Scientist: The target is a NifU family protein from an Actinomycetes bacterium, possibly a single domain.

Target sequence: MDISDTAQTLVRQFDQMVKRDGGSLSLLGADGEVIRVGYKPGVDPTCDEGSCILPHLELQQLMAETLARRAKNVRVVVELVS

Starting nanobody: QVQLQESGGGLVQSGGSLRLSCAASRNIFRAKLHGWYRQAPGNQRELVASIFGVHNTFYVDSVKGRFTISRDIAENTVYLQMNSLNPEDTAVYYCKGYESGDGDLLSYWGKGTQVTVSS

In silico complex, binder last:
């Protein structure tokens, strides 16, 4: 499977998860070893605490768990972007 | 220490429904990311659905439209409603929670509950 197609699919799937609160994901780059994802966090407007942001490391692990079944030995790195 | 306990599994005919529950020994909703996973015999454990907050959900394609993840903050419980079950859904289902601390990511697994779907 083409790593670029896999990376685009992965980002699209998880963008659906985060966009409800105004967040977004973008594909920063992909090669045979790493998929780099830019993450702009959203904030749940019904949440009354600043801890209502999905931490980028939790998102990274969830995305990596999903990827492991499709592309062995490829890492996911999630970077916060403004 | 957080303890997670799944319940609601059992034997159901194809086309039927089950509702799984994952209760926590303390308020795990400060961690705010939870997931349901499943493991069929001979396979690796796989993600089924996850929820962050109240509305931010993710489903794998094989369960979209049939399964719904939700949570009840007051009851400190996460649910998986499973409809239109088929034999391929037969597995042990596990609940997972995450807790971020001082720069560390910790995760907790439940003990699992068996779901068996007969043809």
């Amino acid at each position: 499977m083409d790593i670029s197609d896999t990376a685009q699919t992965l980002v699209r799937q998880f963008d659906q998860m985060v966009k409800r609160d105004g967040g977004s994901l973008s594909l920063l780059g992909a090669d045979g070893e790493v998929i780099r994802v830019g993450y702009k966090p959203g904030v749940d407007p019904t949440c009354d605490e600043g801890s209502c942001i999905l931490p980028h490391l939790e998102l990274q692990q969830l995305m990596a768990e999903t990827l492991a079944r499709r592309a062995k030995n490829v890492r996911v790195v999630v970077e916060l972007v403004s | 220490q957080v303890q997670l306990q799944e319940s609601g599994g059992g034997l159901v005919q194809s086309g039927g429904s089950l509702r799984l529950s994952c209760a926590a020994s303390r308020n795990i909703f400060r961690a705010k990311l939870h997931g349901w996973y499943r493991q069929a015999p001979g396979n690796q454990r796989e993600l089924v659905a996850s929820i962050f907050g109240v509305h931010n959900t993710f489903y794998v394609d094989s369960v979209k439209g049939r399964f719904t993840i939700s949570r009840d903050i007051a009851e400190n419980t996460v649910y998986l409603q499973m409809n239109s079950l088929n034999p391929e859904d037969t597995a042990v289902y596990y609940c997972k929670g995450y807790e971020s601390g001082d720069g560390d990511l910790l995760s907790y697994w439940g003990k699992g509950t068996q779901v068996t779907v007969s043809s």

Colleague: All structures and binding changes here are computed predictions, not measurements.

Scientist: Numbering each chain sequentially, what happens when the binder has phenylalanine in place of Ile51 and tyrosine in place of Phe52?

Colleague: Predicted affinity is lower, and no reliable pose emerges. Phe52 rests against target Cys52, Ile53 and Leu54, where an added hydroxyl may fit poorly. Ile51 has no steady contact, though its edit could also matter.

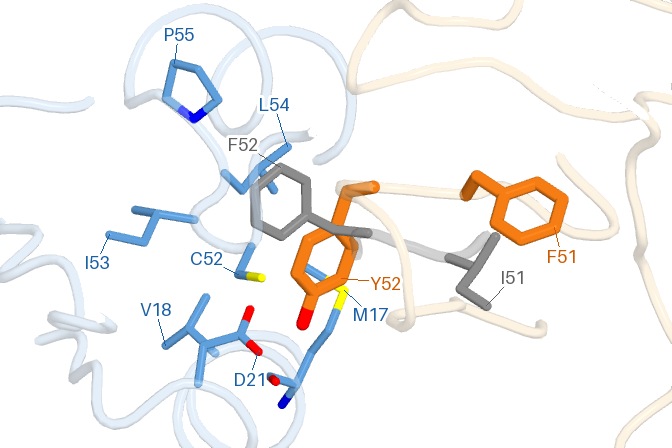
Tyrosine at binder 52 and phenylalanine at 51 with target Cys52, Ile53 and Leu54; old side chains are gray, new ones orange and target residues blue. Throughout, dashed lines are the polar contacts of just the one model drawn; a bond that most other predictions lack is treated as absent in the text.

Scientist: And serine in place of Phe29, with asparagine in place of Lys32?

Colleague: The modelled interface improves, so this variant becomes the parent, the basis for further edits. Lys32's contact with target Ser51 disappears and neither new residue binds steadily, leaving the gain unexplained.

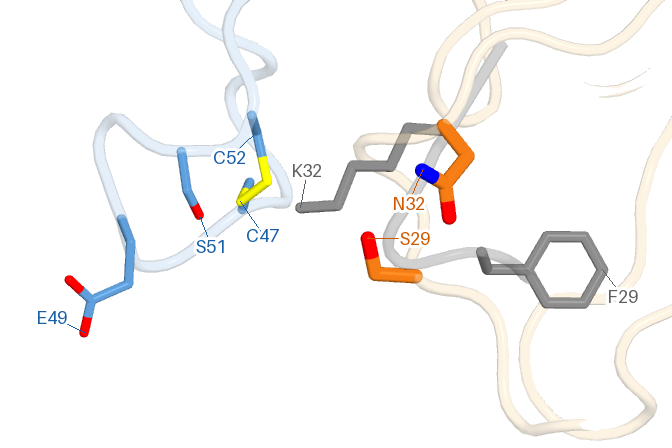
Asparagine at binder 32 and serine at 29, with target Glu49 and Ser51.

Scientist: Histidine in place of Phe58 and phenylalanine in place of Leu105?

Colleague: That scores far below the parent, without a dependable pose. Phe58 covers target Gln13, Phe14 and Met17, a largely nonpolar patch that may suit histidine less. Phenylalanine could also crowd Leu105's spot against target Glu58.

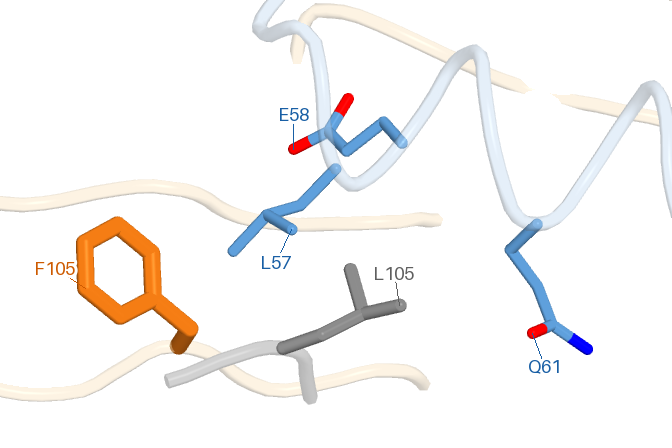
Phenylalanine at binder 105, overlaid on the parent's pose, with target Leu57, Glu58 and Gln61.

Scientist: What about tyrosine in place of Leu33, aspartate in place of Ser50, and leucine in place of both Phe52 and Tyr98?

Colleague: The modelled interaction gets much weaker, and placement is uncertain. Leu33, Ser50 and Phe52 together cover target Leu54 and Leu62, where burying a charge is probably costly. Leucine also cannot make Tyr98's hydrogen bond to target Glu65.

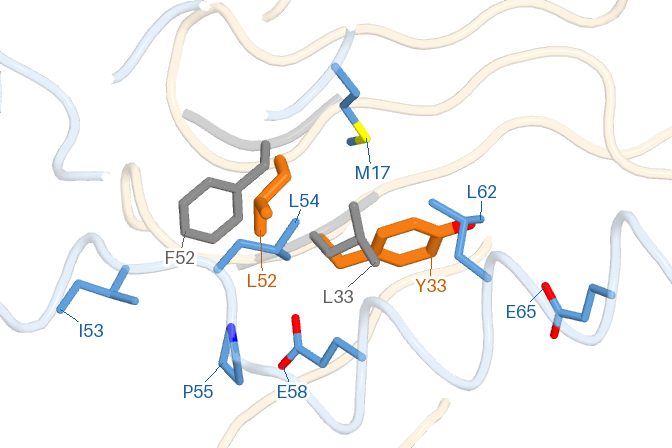
Leucine at binder 52 and tyrosine at 33, overlaid on the parent's pose, with target Leu54 and Leu62.

Scientist: Lysine in place of Arg30, proline in place of Thr57, isoleucine in place of Phe58 and valine in place of Ser100?

Colleague: Predicted affinity is far lower, with no trustworthy pose. Valine cannot reproduce Ser100's hydrogen bond to target Glu58, isoleucine removes the ring against target Phe14, and proline may distort the neighbouring backbone.

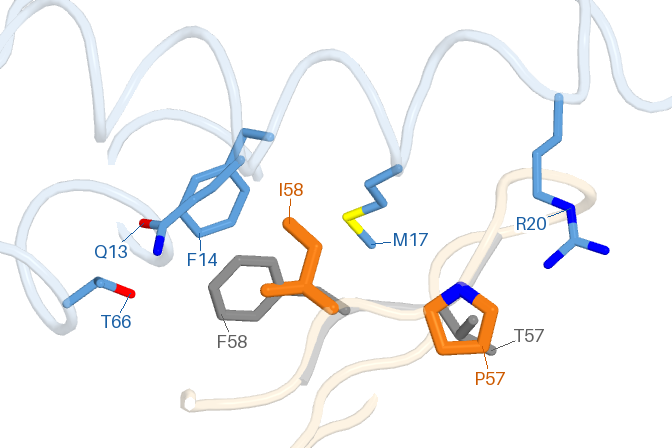
Isoleucine at binder 58 and proline at 57, overlaid on the parent's pose, with target Phe14 and Met17.

Scientist: How about glycine in place of Lys96 and histidine in place of Gly103?

Colleague: It scores about level, so the parent stays. The salt bridge to target Glu65 goes, as does a faint contact with target Leu57. New packing, Tyr98 against target Glu65 and Ser100 against target Pro55, may compensate.

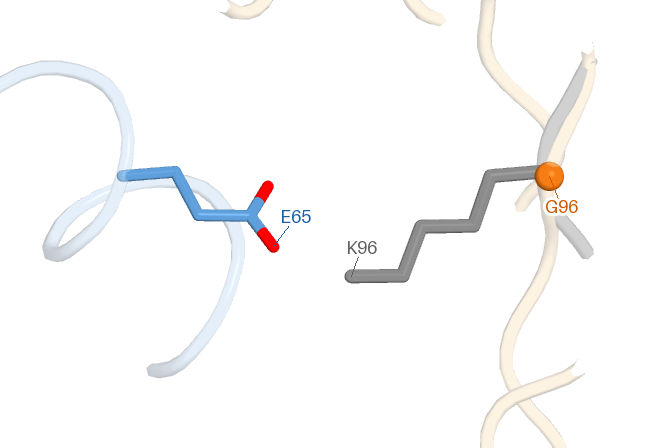
Glycine at binder 96, with target Glu65.

Scientist: Tryptophan in place of Leu33 and serine in place of Phe58?

Colleague: The modelled interface deteriorates sharply, leaving the pose unresolved. Tryptophan may overfill Leu33's space among target Leu54, Glu58 and Leu62, while serine offers little of Phe58's packing surface.

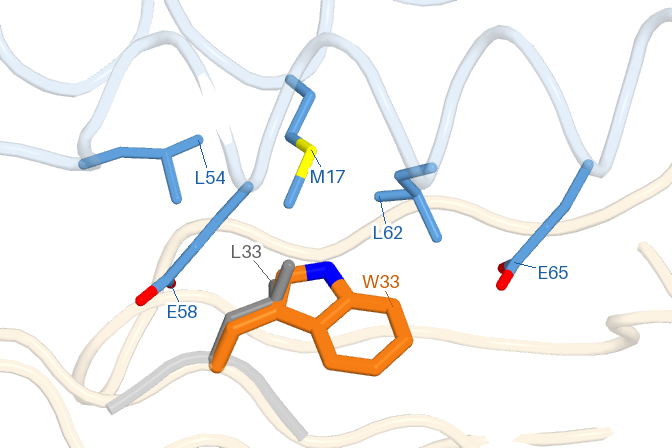
Tryptophan at binder 33, overlaid on the parent's pose, with target Leu54, Glu58 and Leu62.

Scientist: Valine in place of Leu33, tyrosine in place of Ser50, leucine in place of Gly53 and glutamine in place of Leu105?

Colleague: This scores far below the parent and cannot be placed reliably. Leu33 and Ser50 both meet target Leu62, so shortening one and enlarging the other may spoil that fit.

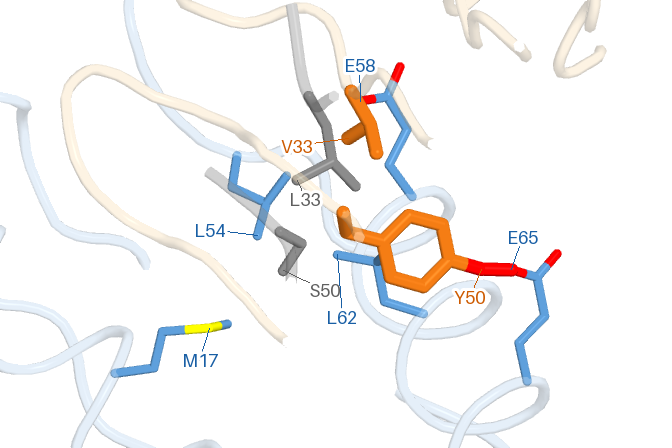
Valine at binder 33 and tyrosine at 50, with target Leu54 and Leu62.

Scientist: Arginine in place of Gly53, serine in place of Asn56, and threonine in place of both Tyr98 and Ser100?

Colleague: Predicted affinity is higher, and all four carry forward. Arg53 reaches target Cys52, while Ser56 keeps the hydrogen bond to target Asp21 and adds packing against target Met17. Thr100 adds a backbone hydrogen bond with target Glu58. Together these may outweigh losing Tyr98's contacts with target Gln61 and Glu65.

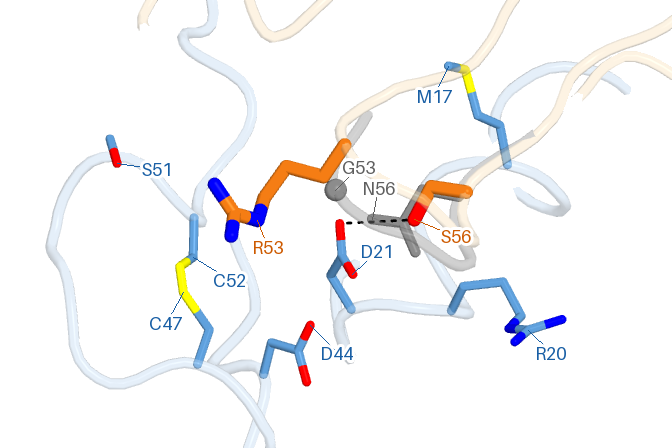
Serine at binder 56 and arginine at 53, with target Met17, Asp21 and Cys52.

Scientist: And serine in place of Arg30, with arginine in place of Glu99?

Colleague: The modelled interaction gets stronger, making this the parent. Position 30 still lacks a steady contact and 99 only grazes target Glu58. Removing a negative charge near that glutamate might help.

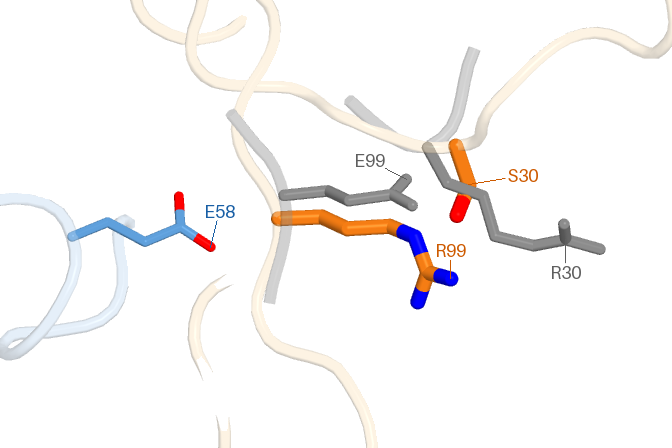
Arginine at binder 99 and serine at 30, with target Glu58.

Scientist: Glutamine in place of Leu33, leucine in place of Ile51, histidine in place of Ser56 and isoleucine in place of Leu105?

Colleague: Predicted affinity is much lower, with no convincing pose. Glutamine brings polarity where Leu33 meets target Leu54, and histidine may not fit Ser56's niche by target Met17 and Asp21.

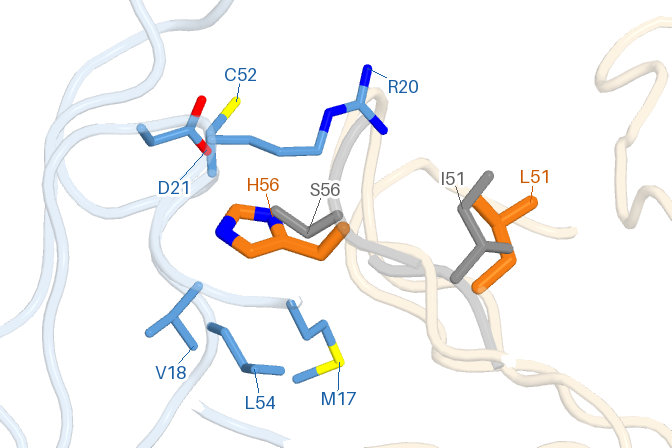
Histidine at binder 56 and leucine at 51, with target Met17 and Asp21.

Scientist: Methionine in place of Phe52, tryptophan in place of His55, phenylalanine in place of Ser56 and leucine in place of Thr57?

Colleague: The modelled interface deteriorates badly, and the geometry is uncertain. Losing both the ring against target Leu54 and the hydroxyl near target Asp21 plausibly contributes.

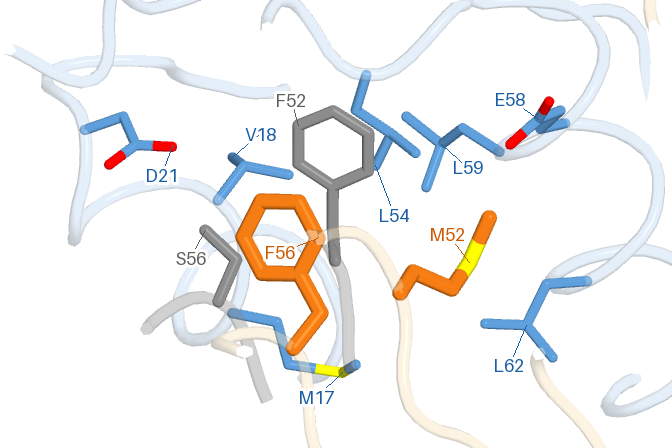
Methionine at binder 52 and phenylalanine at 56, with target Asp21 and Leu54.

Scientist: What of phenylalanine in place of Ser50, glutamate in place of Val54, tyrosine in place of Phe58 and valine in place of Leu105?

Colleague: It scores far below the parent. Yet Phe50 adds contact with target Met17, Tyr58 hydrogen-bonds to target Gln13, and Val105 keeps leucine's partners. Thr98 trades packing for a hydrogen bond with target Glu58. These contacts don't explain the drop.

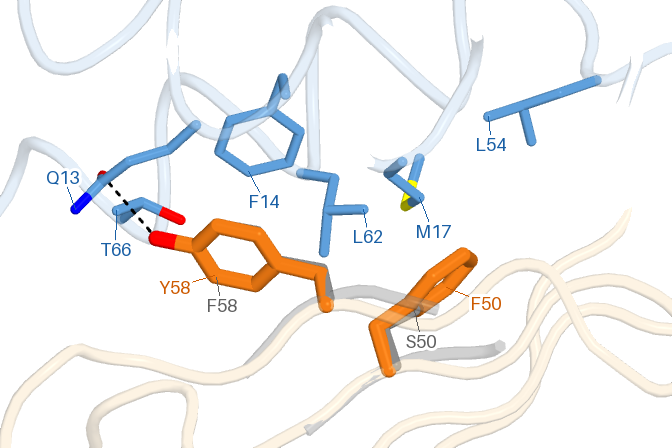
Tyrosine at binder 58 and phenylalanine at 50, with target Gln13, Met17 and Leu62.

Scientist: Valine in place of His34, glycine in place of Arg53, leucine in place of Arg99 and arginine in place of Gly101?

Colleague: The modelled interface improves, giving a new parent. Arg53's packing against target Cys47 and Cys52 goes, along with its salt bridge to target Asp44, but Val54 now meets target Thr46. Glycine may let the loop settle differently, though the other edits, with little direct contact, could contribute.

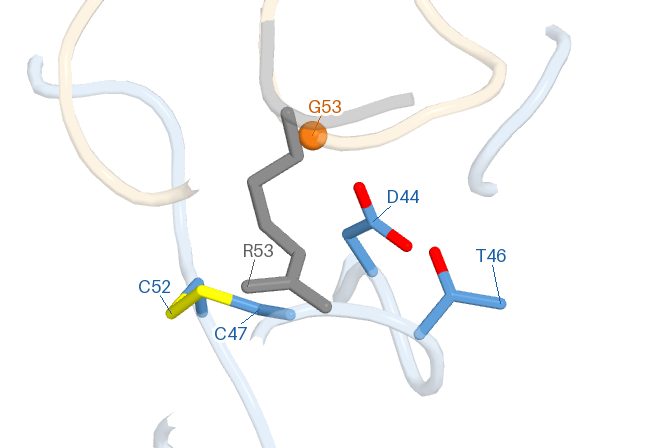
Glycine at binder 53, with target Asp44, Thr46, Cys47 and Cys52.

Scientist: Tyrosine in place of Phe52 and asparagine in place of Thr98?

Colleague: Predicted affinity is far lower. Tyr52 gains a hydrogen bond to target Ile53's backbone, but Asn98 scarcely reaches target Glu58, Lys96 loses target Gln61, and Leu105 loses target Leu57. That suggests a looser hold on this helix.

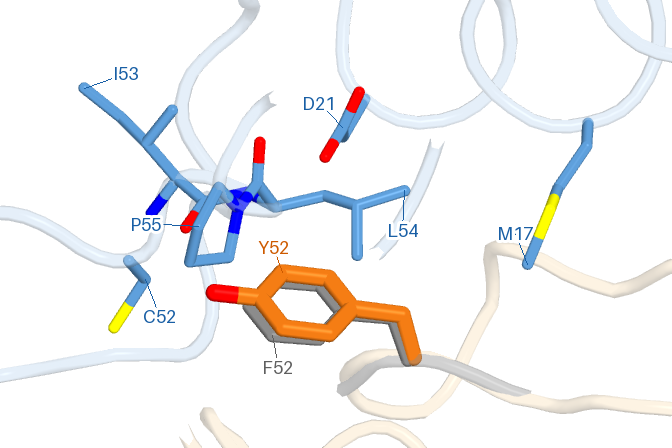
Tyrosine at binder 52, with target Ile53, Leu54 and Pro55.

Scientist: Lysine in place of both Ser30 and Ser56, asparagine in place of Ser50 and phenylalanine in place of Leu105?

Colleague: The modelled interaction gets far weaker, without a credible pose. In the parent, Ser30 now hydrogen-bonds to target Asp48, and Ser56 to target Asp21. Despite its complementary charge, lysine may be too long for these sites.

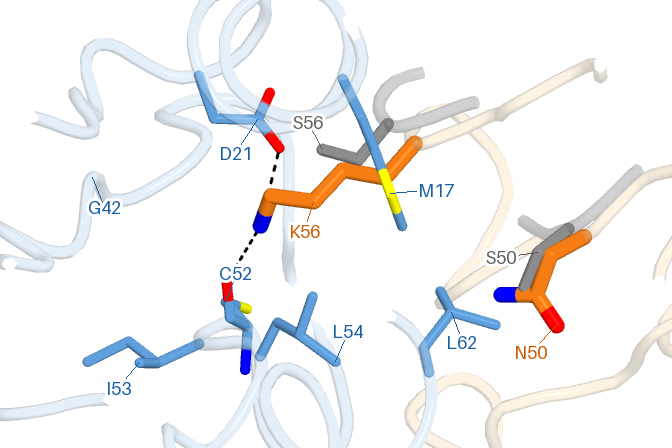
Lysine at binder 56 and asparagine at 50, with target Asp21 and Leu62.

Scientist: Isoleucine in place of Ser50, tyrosine in place of His55, asparagine in place of Ser56 and lysine in place of Leu99?

Colleague: That variant scores far below the parent. Asn56 keeps target Asp21, Ile50 gains target Met17, and Tyr55 makes a backbone hydrogen bond with target Arg20. However, Leu33, Val54 and Lys96 all lose contacts, perhaps because bulk at 50 disturbs the fit.

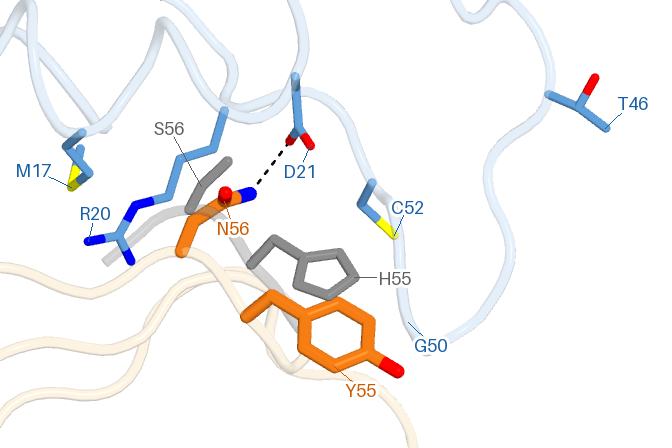
Asparagine at binder 56 and tyrosine at 55, with target Arg20 and Asp21.

Scientist: Asparagine in place of Ile28, leucine in place of Ser50, lysine in place of Gly53 and tyrosine in place of Ser56?

Colleague: The modelled interface deteriorates greatly. Lys53 reaches target Cys52 and Tyr56 still bonds to target Asp21, but the binder shifts, possibly to accommodate larger side chains. Leu33 loses target Leu54, Val54 target Thr46, and Lys96 target Gln61.

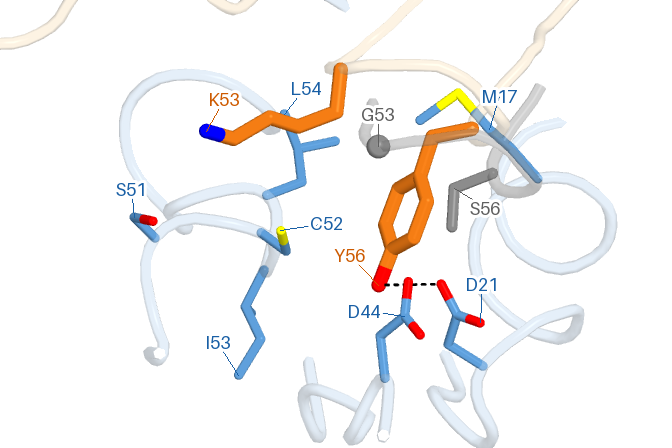
Tyrosine at binder 56 and lysine at 53, with target Asp21 and Cys52.

Scientist: Arginine in place of Ser56 and serine in place of Phe58?

Colleague: Predicted affinity is much lower. Arg56 forms a salt bridge with target Asp21 and Ser58 hydrogen-bonds to target Gln13, but Phe58's packing vanishes and the binder moves, separating Leu33 from target Leu54. The polar gains apparently cannot compensate.

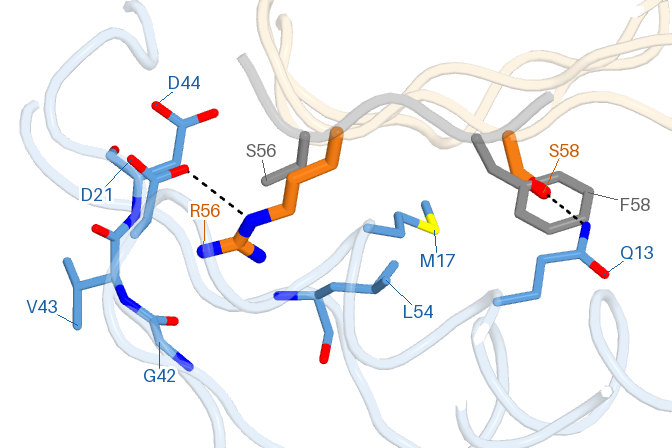
Arginine at binder 56 and serine at 58, with target Gln13, Met17 and Asp21.

Scientist: Which design is best overall?

Colleague: The current parent, which scores far above the start. It differs by carrying Ser29, Ser30, Asn32, Val34, Ser56, Thr98, Leu99, Thr100 and Arg101.

Its sequence: QVQLQESGGGLVQSGGSLRLSCAASRNISSANLVGWYRQAPGNQRELVASIFGVHSTFYVDSVKGRFTISRDIAENTVYLQMNSLNPEDTAVYYCKGTLTRDGDLLSYWGKGTQVTVSS

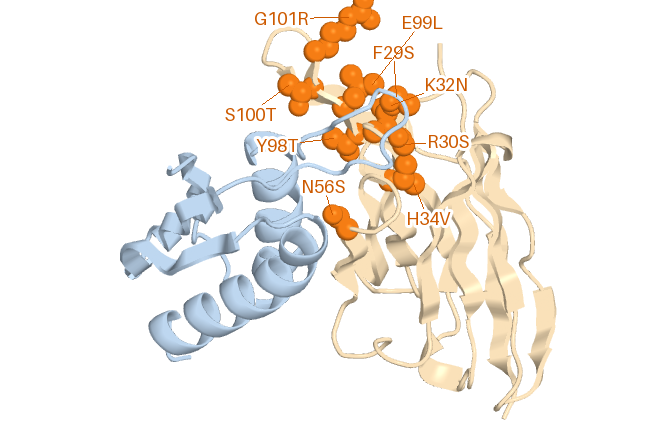
The final complex, with the target pale blue, the binder pale orange and side chains that differ from the start as orange spheres.

Scientist: So what does this target want from a binder?

Colleague: The predictions favor a hydrophobic core: Phe52 against target Cys52 through Leu54, Phe58 against target Phe14 and Met17, Leu33 against target Leu54 and Leu62, and Leu105 along target Leu57, Glu58 and Gln61. Position 50, beside target Leu62, fares best as a small serine.

Around that core, they favor short hydrogen-bonding residues facing the target's acids: Ser29 and Ser30 at target Asp48, Ser56 at target Asp21, and Thr100 at target Glu58. Framework Tyr37 and Glu46 engage target Glu65 and Arg69, though neither is varied.

They disfavor replacing the core residues or putting bulk at 50 and 56, even when new contacts appear. Because every variant combines edits, these preferences for individual positions remain inferences.